# Antibody mutations against a MurF ligase

The target is UDP-N-acetylmuramoyl-tripeptide--D-alanyl-D-alanine ligase (MurF), or possibly one domain of it, from an unclassified Candidatus Bipolaricaulota organism.

Target: MRRRAVLLGDMLDLGPREGELHREAVSLMVRMGVDVLYAYGPRTSRAWNAVWKGEGMASEELDPLLERIREDLRGAPALLLVKGSRGMALERAVEALRE

Starting antibody Fv, numbered sequentially along each chain: VH: DVQLQESGPSLVKPSQTLSLTCSVTGDSVRSRYWSWIRKFPGNRLEYMGFVRYGDFTYYNPSLKSRISITRDTSKNQYYLDLNSVTTEDTATYYCANRAGRYWGQGTLVTVSA VL: DIVLTQSPATLSVTPGNSVSLSCRASQSINDNLHWYQQKSHESPRLLIKYASKSISGIPSRFSGSGSGTDFTLSINSVETEDFGMYFCQQLVQTLRTFGGGTKLEIK

The two are predicted to dock like this:
């Protein structure tokens, strides 16, 4: 059974409703039945802490988060969706996880 | 089966550079994160730093001016250099993968005049 | 830096009894904590990853619990090979830090 995982980074330039919008994004992950949620950045981490009750990790530092992802998904087939603003440089995360 | 083994001198004089080698078998130093950790007399463990893919390094800020961690993927080894040692650097030095599953046996390095 | 405080410093136990070892973090680390065992003249051995997750090859008498700032390593029915040092390590920062350790010794 494939585990569905999401790596969610901050959405930048959202104005005064940024907190609400990040919480809505995490709530969507709950409703979609995401198995593991990883949050990268201060905004997404706050929403993760407030809303997410499942497996995963929130961090403002990328390397500890990537290490957690590799350990959680090791040995079993998994799908990882990576989403966030371009300013969060999530391309580095994708390249690191392919190694 | 992954195995790590430290090698290098057991005695180093103050002000010299402590140089250690970690030899890895059963996995490639090209991938993953490869760490150095030391244990002082009195059982205090200190994370020193790592090297990973692309030769990216991270060093404990308390050691940053004195430490270098490098790797040689053709020999499947990675290295610790600690400059300007003092007697306070006397410790057992371990190489380990950063996830903590595989550790070398440890090598005691004494810094003494 | 995140400081991990382990207590007690030394724990004396008769084999067959159960014990709990404490690790307290100076700030919340969620479940990002590993437990290690180190016997005399040996390397550290990973016992529990991410506060409560088991490691293949580690006896089931070892278990971990807690999240946030307070963590516990439990050893059910201590065996003679279990005596030695136990360390916690936080994984939430790039700089990993260890607790000061708990020595488990025979009563």
């Amino acid at each position: 059974m494939r585990r569905r995982a999401v790596l969610l980074g901050d959405m930048l330039d959202l104005g005064p409703r940024e907190g609400e919008l990040h919480r809505e994004a995490v709530s969507l992950m709950v409703r979609m039945g995401v198995d593991v949620l990883y949050a990268y950045g201060p905004r997404t981490s706050r929403a993760w802490n407030a809303v997410w009750k499942g497996e995963g990790m929130a961090s403002e530092e990328l390397d500890p988060l990537l290490e957690r992802i590799r350990e959680d998904l090791r040995g079993a087939p998994a799908l990882l969706l990576v989403k966030g603003s371009r300013g969060m440089a999530l391309e580095r995360a994708v390249e690191a996880l392919r190694e | 089966d992954v195995q790590l083994q430290e090698s290098g001198p057991s005695l180093v004089k103050p002000s010299q550079t402590l140089s250690l080698t970690c030899s890895v078998t059963g996995d490639s130093v090209r991938s993953r994160y490869w760490s150095w950790i030391r244990k002082f007399p009195g059982n205090r463990l200190e994370y020193m730093g790592f090297v990973r893919y692309g030769d990216f390094t991270y060093y404990n800020p308390s050691l940053k001016s004195r430490i270098s961690i490098t790797r040689d993927t053709s020999k499947n080894q990675y290295y610790l250099d600690l400059n300007s040692v003092t007697t306070e650097d006397t410790a057992t030095y371990y190489c380990a993968n950063r996830a903590g599953r595989y550790w070398g046996q440890g090598t005691l390095v004494t810094v003494s005049a | 830096d995140i400081v991990l405080t382990q207590s007690p410093a030394t724990l004396s136990v008769t084999p067959g009894n159960s014990v709990s070892l404490s690790c307290r973090a100076s700030q919340s680390i969620n479940d990002n904590l590993h437990w290690y065992q180190q016997k005399s003249h040996e390397s550290p051995r990973l016992l529990i990853k991410y506060a409560s997750k088991s490691i293949s090859g580690i006896p089931s008498r070892f278990s971990g619990s807690g999240s946030g700032t307070d963590f516990t390593l439990s050893i059910n029915s201590v065996e003679t090979e279990d005596f030695g040092m136990y360390f916690c390590q936080q994984l939430v920062q790039t700089l990993r830090t260890f607790g000061g350790g708990t020595k488990l010794e025979i009563k």

Every structure and binding outcome here is a computational prediction, not a measurement.

## 1. Heavy 56, light 55

We begin with heavy p.Phe56Ser/light p.Ile55Val. Phe56, in CDR-H2, grazes target Asp63; Ile55, in CDR-L2, has no steady contact.

Grafting these onto the starting design improves its predicted grip. Neither new residue holds the target, and heavy Tyr33 loses its hydrogen bond and packing, so the contacts don't explain the gain. This mutant becomes the parent.

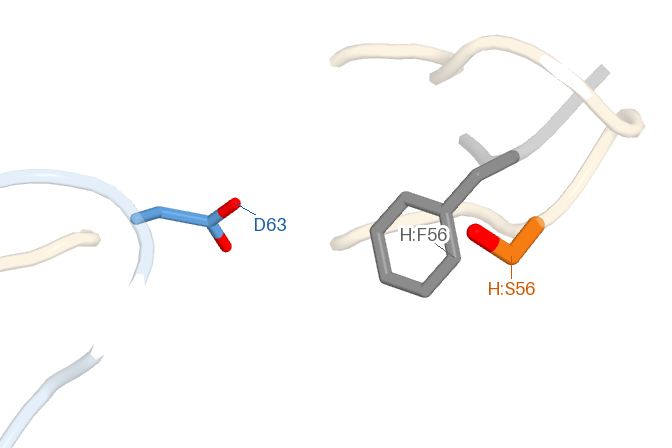
Heavy p.Phe56Ser near target Asp63, with the old side chain gray, the new one orange and target residues blue. Throughout, dashed lines are the polar contacts of just the one model drawn; the text goes by what most predictions agree on, which may be fewer bonds.

## 2. Light 50 and 93

Next comes light p.Tyr50Gln/p.Gln93Trp. Tyr50, in CDR-L2, lies against target Arg68 and Glu71, while Gln93, in CDR-L3, brushes target Glu61 and Pro64.

As a result, much predicted affinity is lost, and the model cannot place the antibody reliably. Lost packing at 50 or added bulk at 93 could be responsible. We keep the parent.

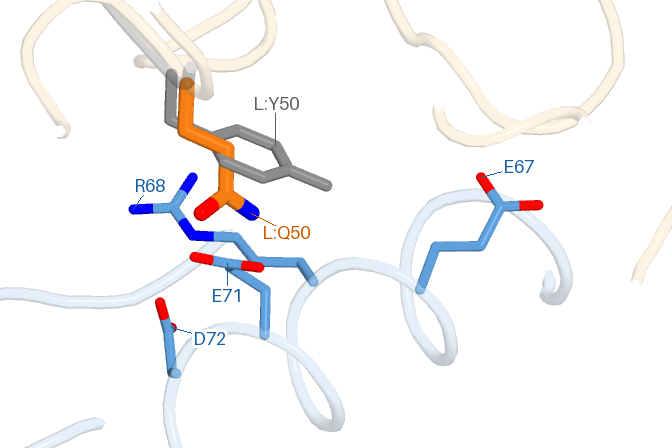
Light p.Tyr50Gln, overlaid on the parent's pose, with target Arg68 and Glu71.

## 3. Heavy 50 and 98, light 30 and 94

Now take heavy p.Phe50Ser/p.Arg98His with light p.Asn30Val/p.Thr94His. Phe50 skims target Asp63, and Asn30 skims target Trp48. Arg98, in CDR-H3, salt-bridges target Glu67; Thr94, in CDR-L3, hydrogen-bonds to target Glu61.

Scored against the target, this mutant shows a large predicted loss and is dropped. No dependable pose emerges. Disturbing two polar contacts together may be too much, though we cannot single out a mutation.

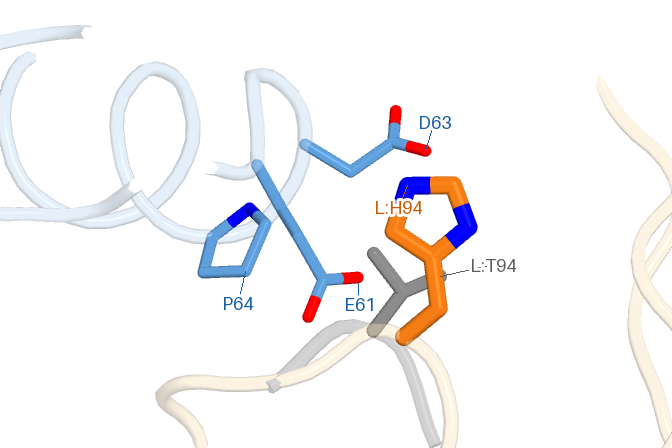
Light p.Thr94His, overlaid on the parent's pose, with target Glu61, Asp63 and Pro64.

## 4. Heavy 33, light 50

Consider heavy p.Tyr33His/light p.Tyr50Phe. Tyr33, in CDR-H1, only grazes target Asp63 and Arg70, and Tyr50 rests on target Arg68 and Glu71.

When you put these in, predicted affinity falls, so the parent stays. Phe50 preserves the packing without the hydroxyl, and His33 still grazes Arg70. Such small contact changes leave the loss unexplained.

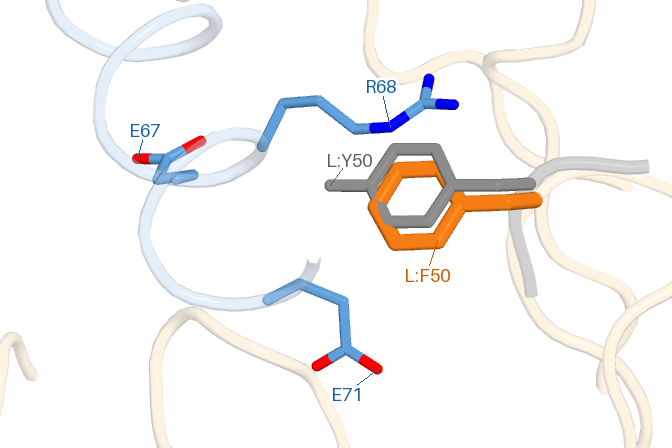
Light p.Tyr50Phe beside target Glu67, Arg68 and Glu71.

## 5. Heavy 52, light 32

Here we have heavy p.Arg52Asn/light p.Asn32Phe. Arg52, in CDR-H2, salt-bridges target Asp63. Asn32, in CDR-L1, packs against target Met57 and hydrogen-bonds to target Arg68.

With this pair, modelled binding comes out far weaker than the parent's, with no trustworthy pose. Asparagine lacks arginine's charge, and a phenyl ring cannot replace an amide's hydrogen bond, so either could hurt. We discard both.

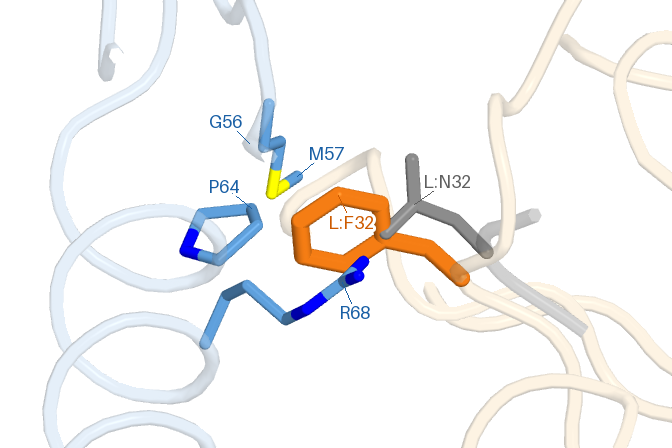
Light p.Asn32Phe, overlaid on the parent's pose, with target Met57, Pro64 and Arg68.

## 6. Light 31 and 93

We turn to light p.Asp31Tyr/p.Gln93Phe. Asp31, in CDR-L1, pairs its charge with target Arg68; Gln93 lightly touches target Glu61 and Pro64.

The predicted affinity trails the parent's badly, and the pose is uncertain, so neither mutation stays. Tyrosine gives up the salt bridge. This is also the second setback involving an aromatic at 93, which may suit that spot poorly.

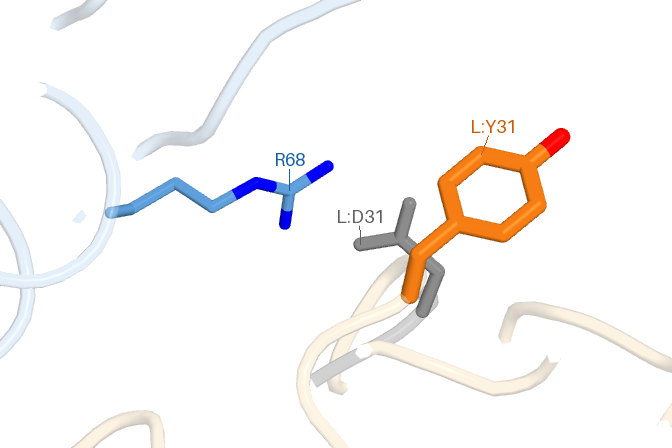
Light p.Asp31Tyr, overlaid on the parent's pose, with target Arg68.

## 7. Heavy 33, light 93

Now try heavy p.Tyr33Val/light p.Gln93Lys. Both old residues make glancing contacts: Tyr33 with target Asp63 and Arg70, Gln93 with target Glu61 and Pro64.

Grafting them onto the parent tightens its predicted grip, giving us a new parent. Val33 has no steady contact, and heavy Tyr53 now reaches target Arg70. Lys93 forms no salt bridge, but its charge may complement the acidic neighborhood. We cannot divide the credit.

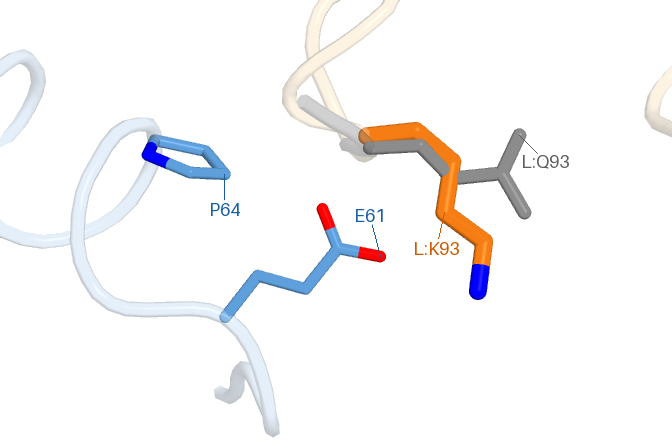
Light p.Gln93Lys near target Glu61 and Pro64.

## 8. Heavy 50 and 52

Heavy p.Phe50Leu/p.Arg52Gly changes two CDR-H2 residues facing target Asp63. Phe50 packs against it, and Arg52 supplies a salt bridge.

As a result of these mutations, predicted affinity drops sharply, and the parent stands. Neither replacement holds Asp63, and light Thr94 loses touch with it too. Both mutants lacking Arg52 have fared badly, suggesting that this carboxylate needs a positive partner.

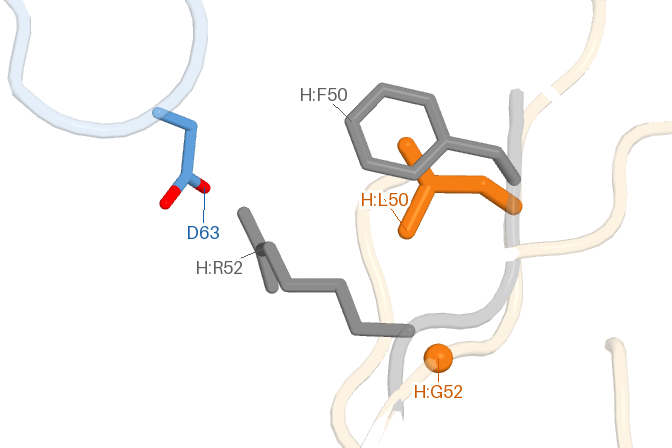
Heavy p.Phe50Leu/p.Arg52Gly beside target Asp63.

## 9. Light 91 and 92

In CDR-L3, we try light p.Leu91Phe/p.Val92Ile. Both old residues brush target Met57 and Pro64, and Val92 also brushes target Ser59.

Scored against the target, the mutant shows a steep predicted loss and is set aside. Ile92 gains a backbone hydrogen bond to Ser59, Phe91 adds no firm contact, and light Lys49 stops packing against target Glu71. Perhaps the added bulk unsettles the loop; the contacts give no clear answer.

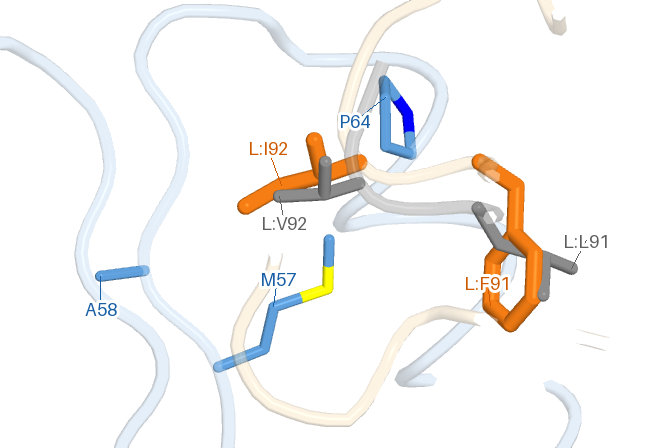
Light p.Leu91Phe/p.Val92Ile with target Met57, Ala58 and Pro64.

## 10. Heavy 50, light 31

Next is heavy p.Phe50Tyr/light p.Asp31Thr. Phe50 leans on target Asp63, and Asp31 salt-bridges target Arg68.

When you put these in, predicted affinity roughly holds, and we keep the parent. Tyr50 hydrogen-bonds to Asp63, and Thr31 to Arg68, while heavy Tyr53 and light Thr94 lose some packing. The gains and losses may cancel, and a neutral polar partner seems acceptable for Arg68.

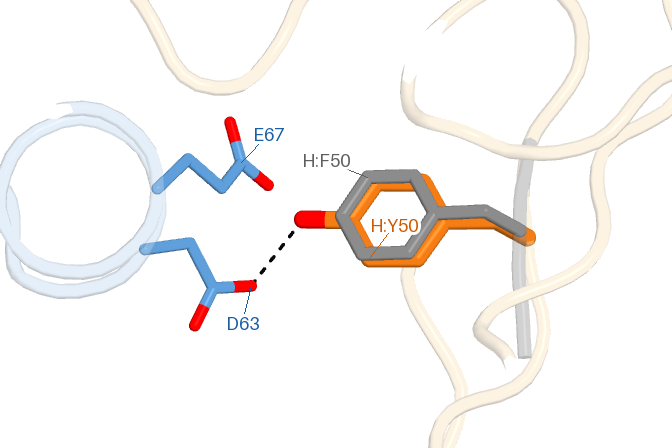
Heavy p.Phe50Tyr beside target Asp63 and Glu67.

## 11. Heavy 53 and 98, light 91 and 92

Take heavy p.Tyr53Arg/p.Arg98Asn with light p.Leu91Val/p.Val92Leu. Tyr53, in CDR-H2, packs against target Arg70 and Glu99, and Arg98 salt-bridges target Glu67. The light pair skims the patch around target Met57 and Pro64.

With these, modelled binding comes out stronger, and all four enter the parent. Arg53 adds a salt bridge to Glu99. Asn98 hydrogen-bonds to Glu67, which heavy Ala99 now also engages through packing and a backbone hydrogen bond. The light pair still touches only lightly. Plausibly the new charge pair helps and the shorter Asn98 lets CDR-H3 settle closer, but neither is tested alone.

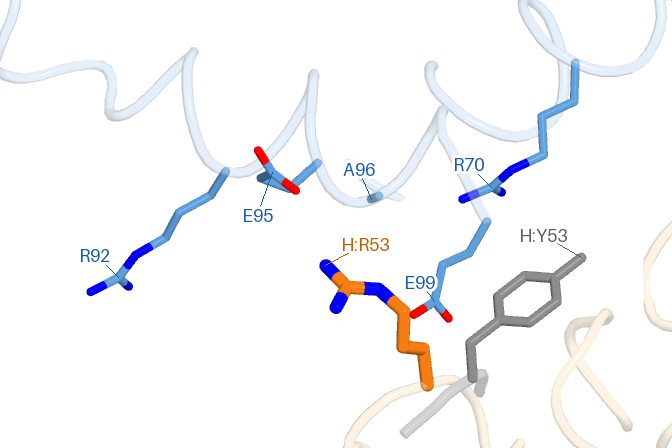
Heavy p.Tyr53Arg with target Arg70, Glu95, Ala96 and Glu99.

## 12. Heavy 53, light 94

Now consider heavy p.Arg53Ser/light p.Thr94Asp. Arg53 salt-bridges target Glu99. Thr94 hydrogen-bonds to target Glu61 through both backbone and side chain, and rests on target Pro64.

The predicted affinity lags far behind the parent's, so both are dropped. Ser53 touches Glu99 without a salt bridge. Asp94 keeps the backbone bond but brings negative charge close to target Glu61 and Asp63. Lost attraction and added repulsion probably combine.

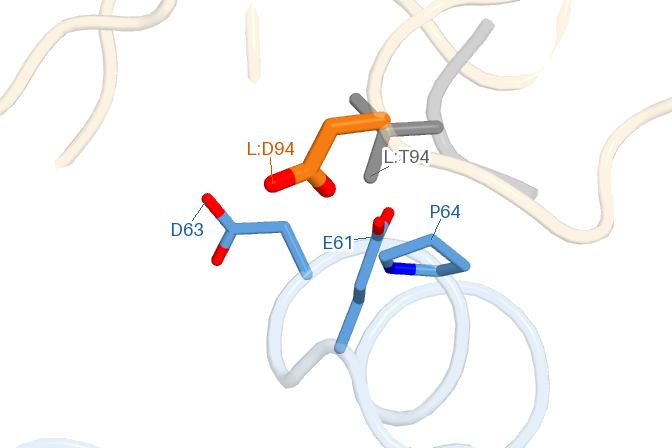
Light p.Thr94Asp with target Glu61, Asp63 and Pro64.

## 13. Heavy 50, 99 and 101, light 94

This mutant combines heavy p.Phe50Gly/p.Ala99Tyr/p.Arg101Ser with light p.Thr94Asp. Phe50 contacts target Asp63, and Thr94 holds target Glu61. In CDR-H3, Ala99 sits against target Glu67 and Glu71, while Arg101 has no steady partner.

Grafting these onto the parent greatly loosens its predicted grip, and we keep none. The pose shifts: Gly50 loses Asp63, Tyr99 loses Glu67, and Asp94 loses its bonds to Glu61. Heavy Arg32 gains a salt bridge to Glu71 as light Lys49 loses one. Bulk at 99 or charge at 94 may displace the antibody.

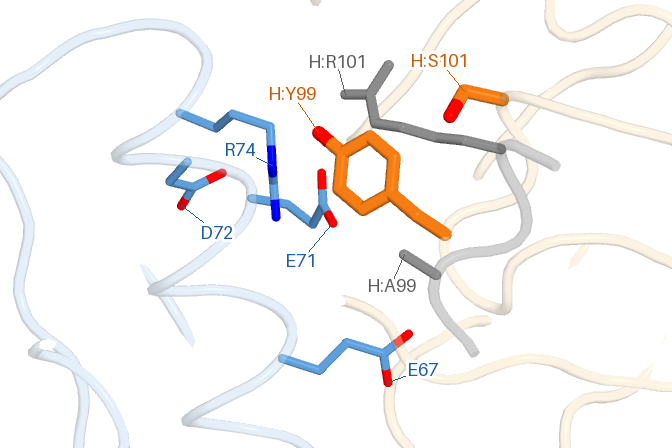
Heavy p.Ala99Tyr/p.Arg101Ser with target Glu67, Glu71, Asp72 and Arg74.

## 14. Heavy 30 and 50, light 30 and 50

We move to heavy p.Arg30Lys/p.Phe50Leu with light p.Asn30Gln/p.Tyr50Phe. Heavy Arg30 has no steady contact, and heavy Phe50 meets target Asp63. Light Asn30 lies against target Trp48, and light Tyr50 against target Arg68 and Glu71.

As a result of these mutations, predicted affinity is neither clearly gained nor lost, so the parent stays. Gln30 reaches the backbone of target Ala58, Leu50 lets go of Asp63, and light Phe50 keeps its packing. Leucine's acceptability here points toward p.Arg52Gly as the larger problem in mutant 8.

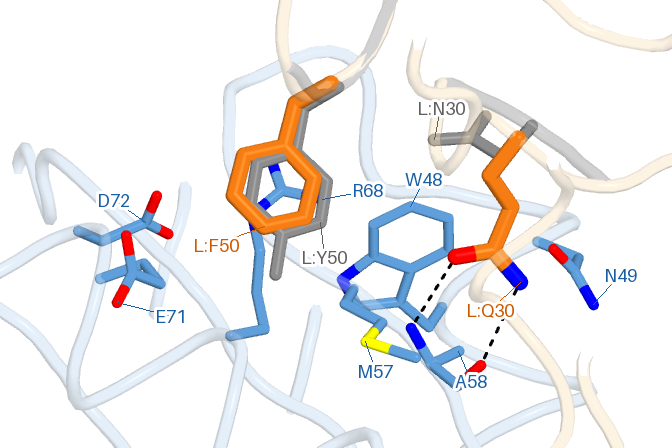
Light p.Asn30Gln/p.Tyr50Phe with target Trp48, Ala58, Arg68 and Glu71.

## 15. Heavy 31 and 99, light 50 and 92

Here is heavy p.Ser31Tyr/p.Ala99Thr with light p.Tyr50Val/p.Leu92Phe. Ser31, in CDR-H1, has no steady contact, and Ala99's backbone bonds to target Glu67. Tyr50 covers target Arg68 and Glu71, and Leu92 grazes target Met57 through Ser59 and Pro64.

Scored against the target, this mutant shows essentially no predicted change, and the parent remains. Thr99 keeps the packing but not the backbone bond, Val50 retains only Arg68, and both new aromatics touch lightly. A new salt bridge from light Lys53 to target Asp72 may compensate.

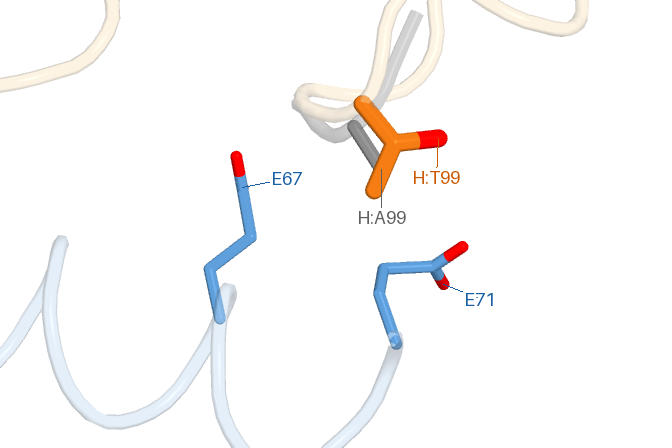
Heavy p.Ala99Thr beside target Glu67 and Glu71.

## What this target wants

The best design is mutant 11, predicted to bind far better than the start, with a confidently modelled interface. It carries heavy p.Tyr33Val/p.Tyr53Arg/p.Phe56Ser/p.Arg98Asn and light p.Ile55Val/p.Leu91Val/p.Val92Leu/p.Gln93Lys.

Final sequence: VH: DVQLQESGPSLVKPSQTLSLTCSVTGDSVRSRVWSWIRKFPGNRLEYMGFVRRGDSTYYNPSLKSRISITRDTSKNQYYLDLNSVTTEDTATYYCANNAGRYWGQGTLVTVSA VL: DIVLTQSPATLSVTPGNSVSLSCRASQSINDNLHWYQQKSHESPRLLIKYASKSVSGIPSRFSGSGSGTDFTLSINSVETEDFGMYFCQQVLKTLRTFGGGTKLEIK

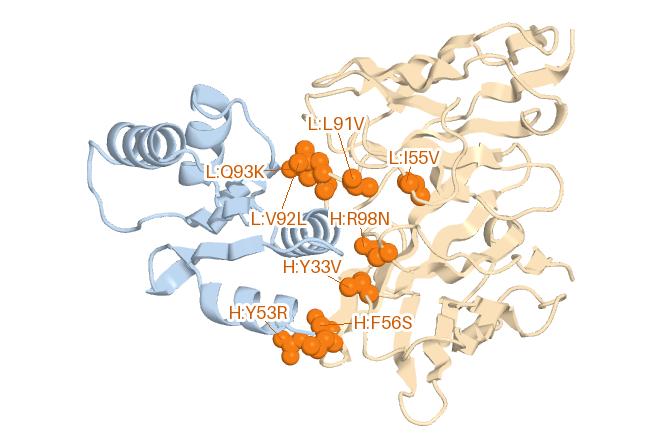
The final complex, target pale blue and antibody pale orange, with side chains that differ from the start as orange spheres.

The predictions favor positive side chains facing this largely acidic surface. Heavy Arg52 and Arg53 pair with target Asp63 and Glu99, while light Lys49, Lys53 and Arg96 pair with target Glu71, Glu55 and Glu67.

They also favor compact hydrogen-bonding residues: light Thr94 for target Glu61, and heavy Asn98, beside a small residue at 99, for target Glu67. Target Arg68 takes aspartate or threonine at light 31, asparagine at light 32, and packing from light 50, which need not be aromatic.

Mutations were always tested in combination, so the warnings are inferences. The predictions argue against removing either CDR-H2 arginine at 52 or 53, shrinking heavy 50 to serine or glycine, putting aspartate or histidine at light 94, or placing aromatics at light 31, 32, 91 and 93 or heavy 99.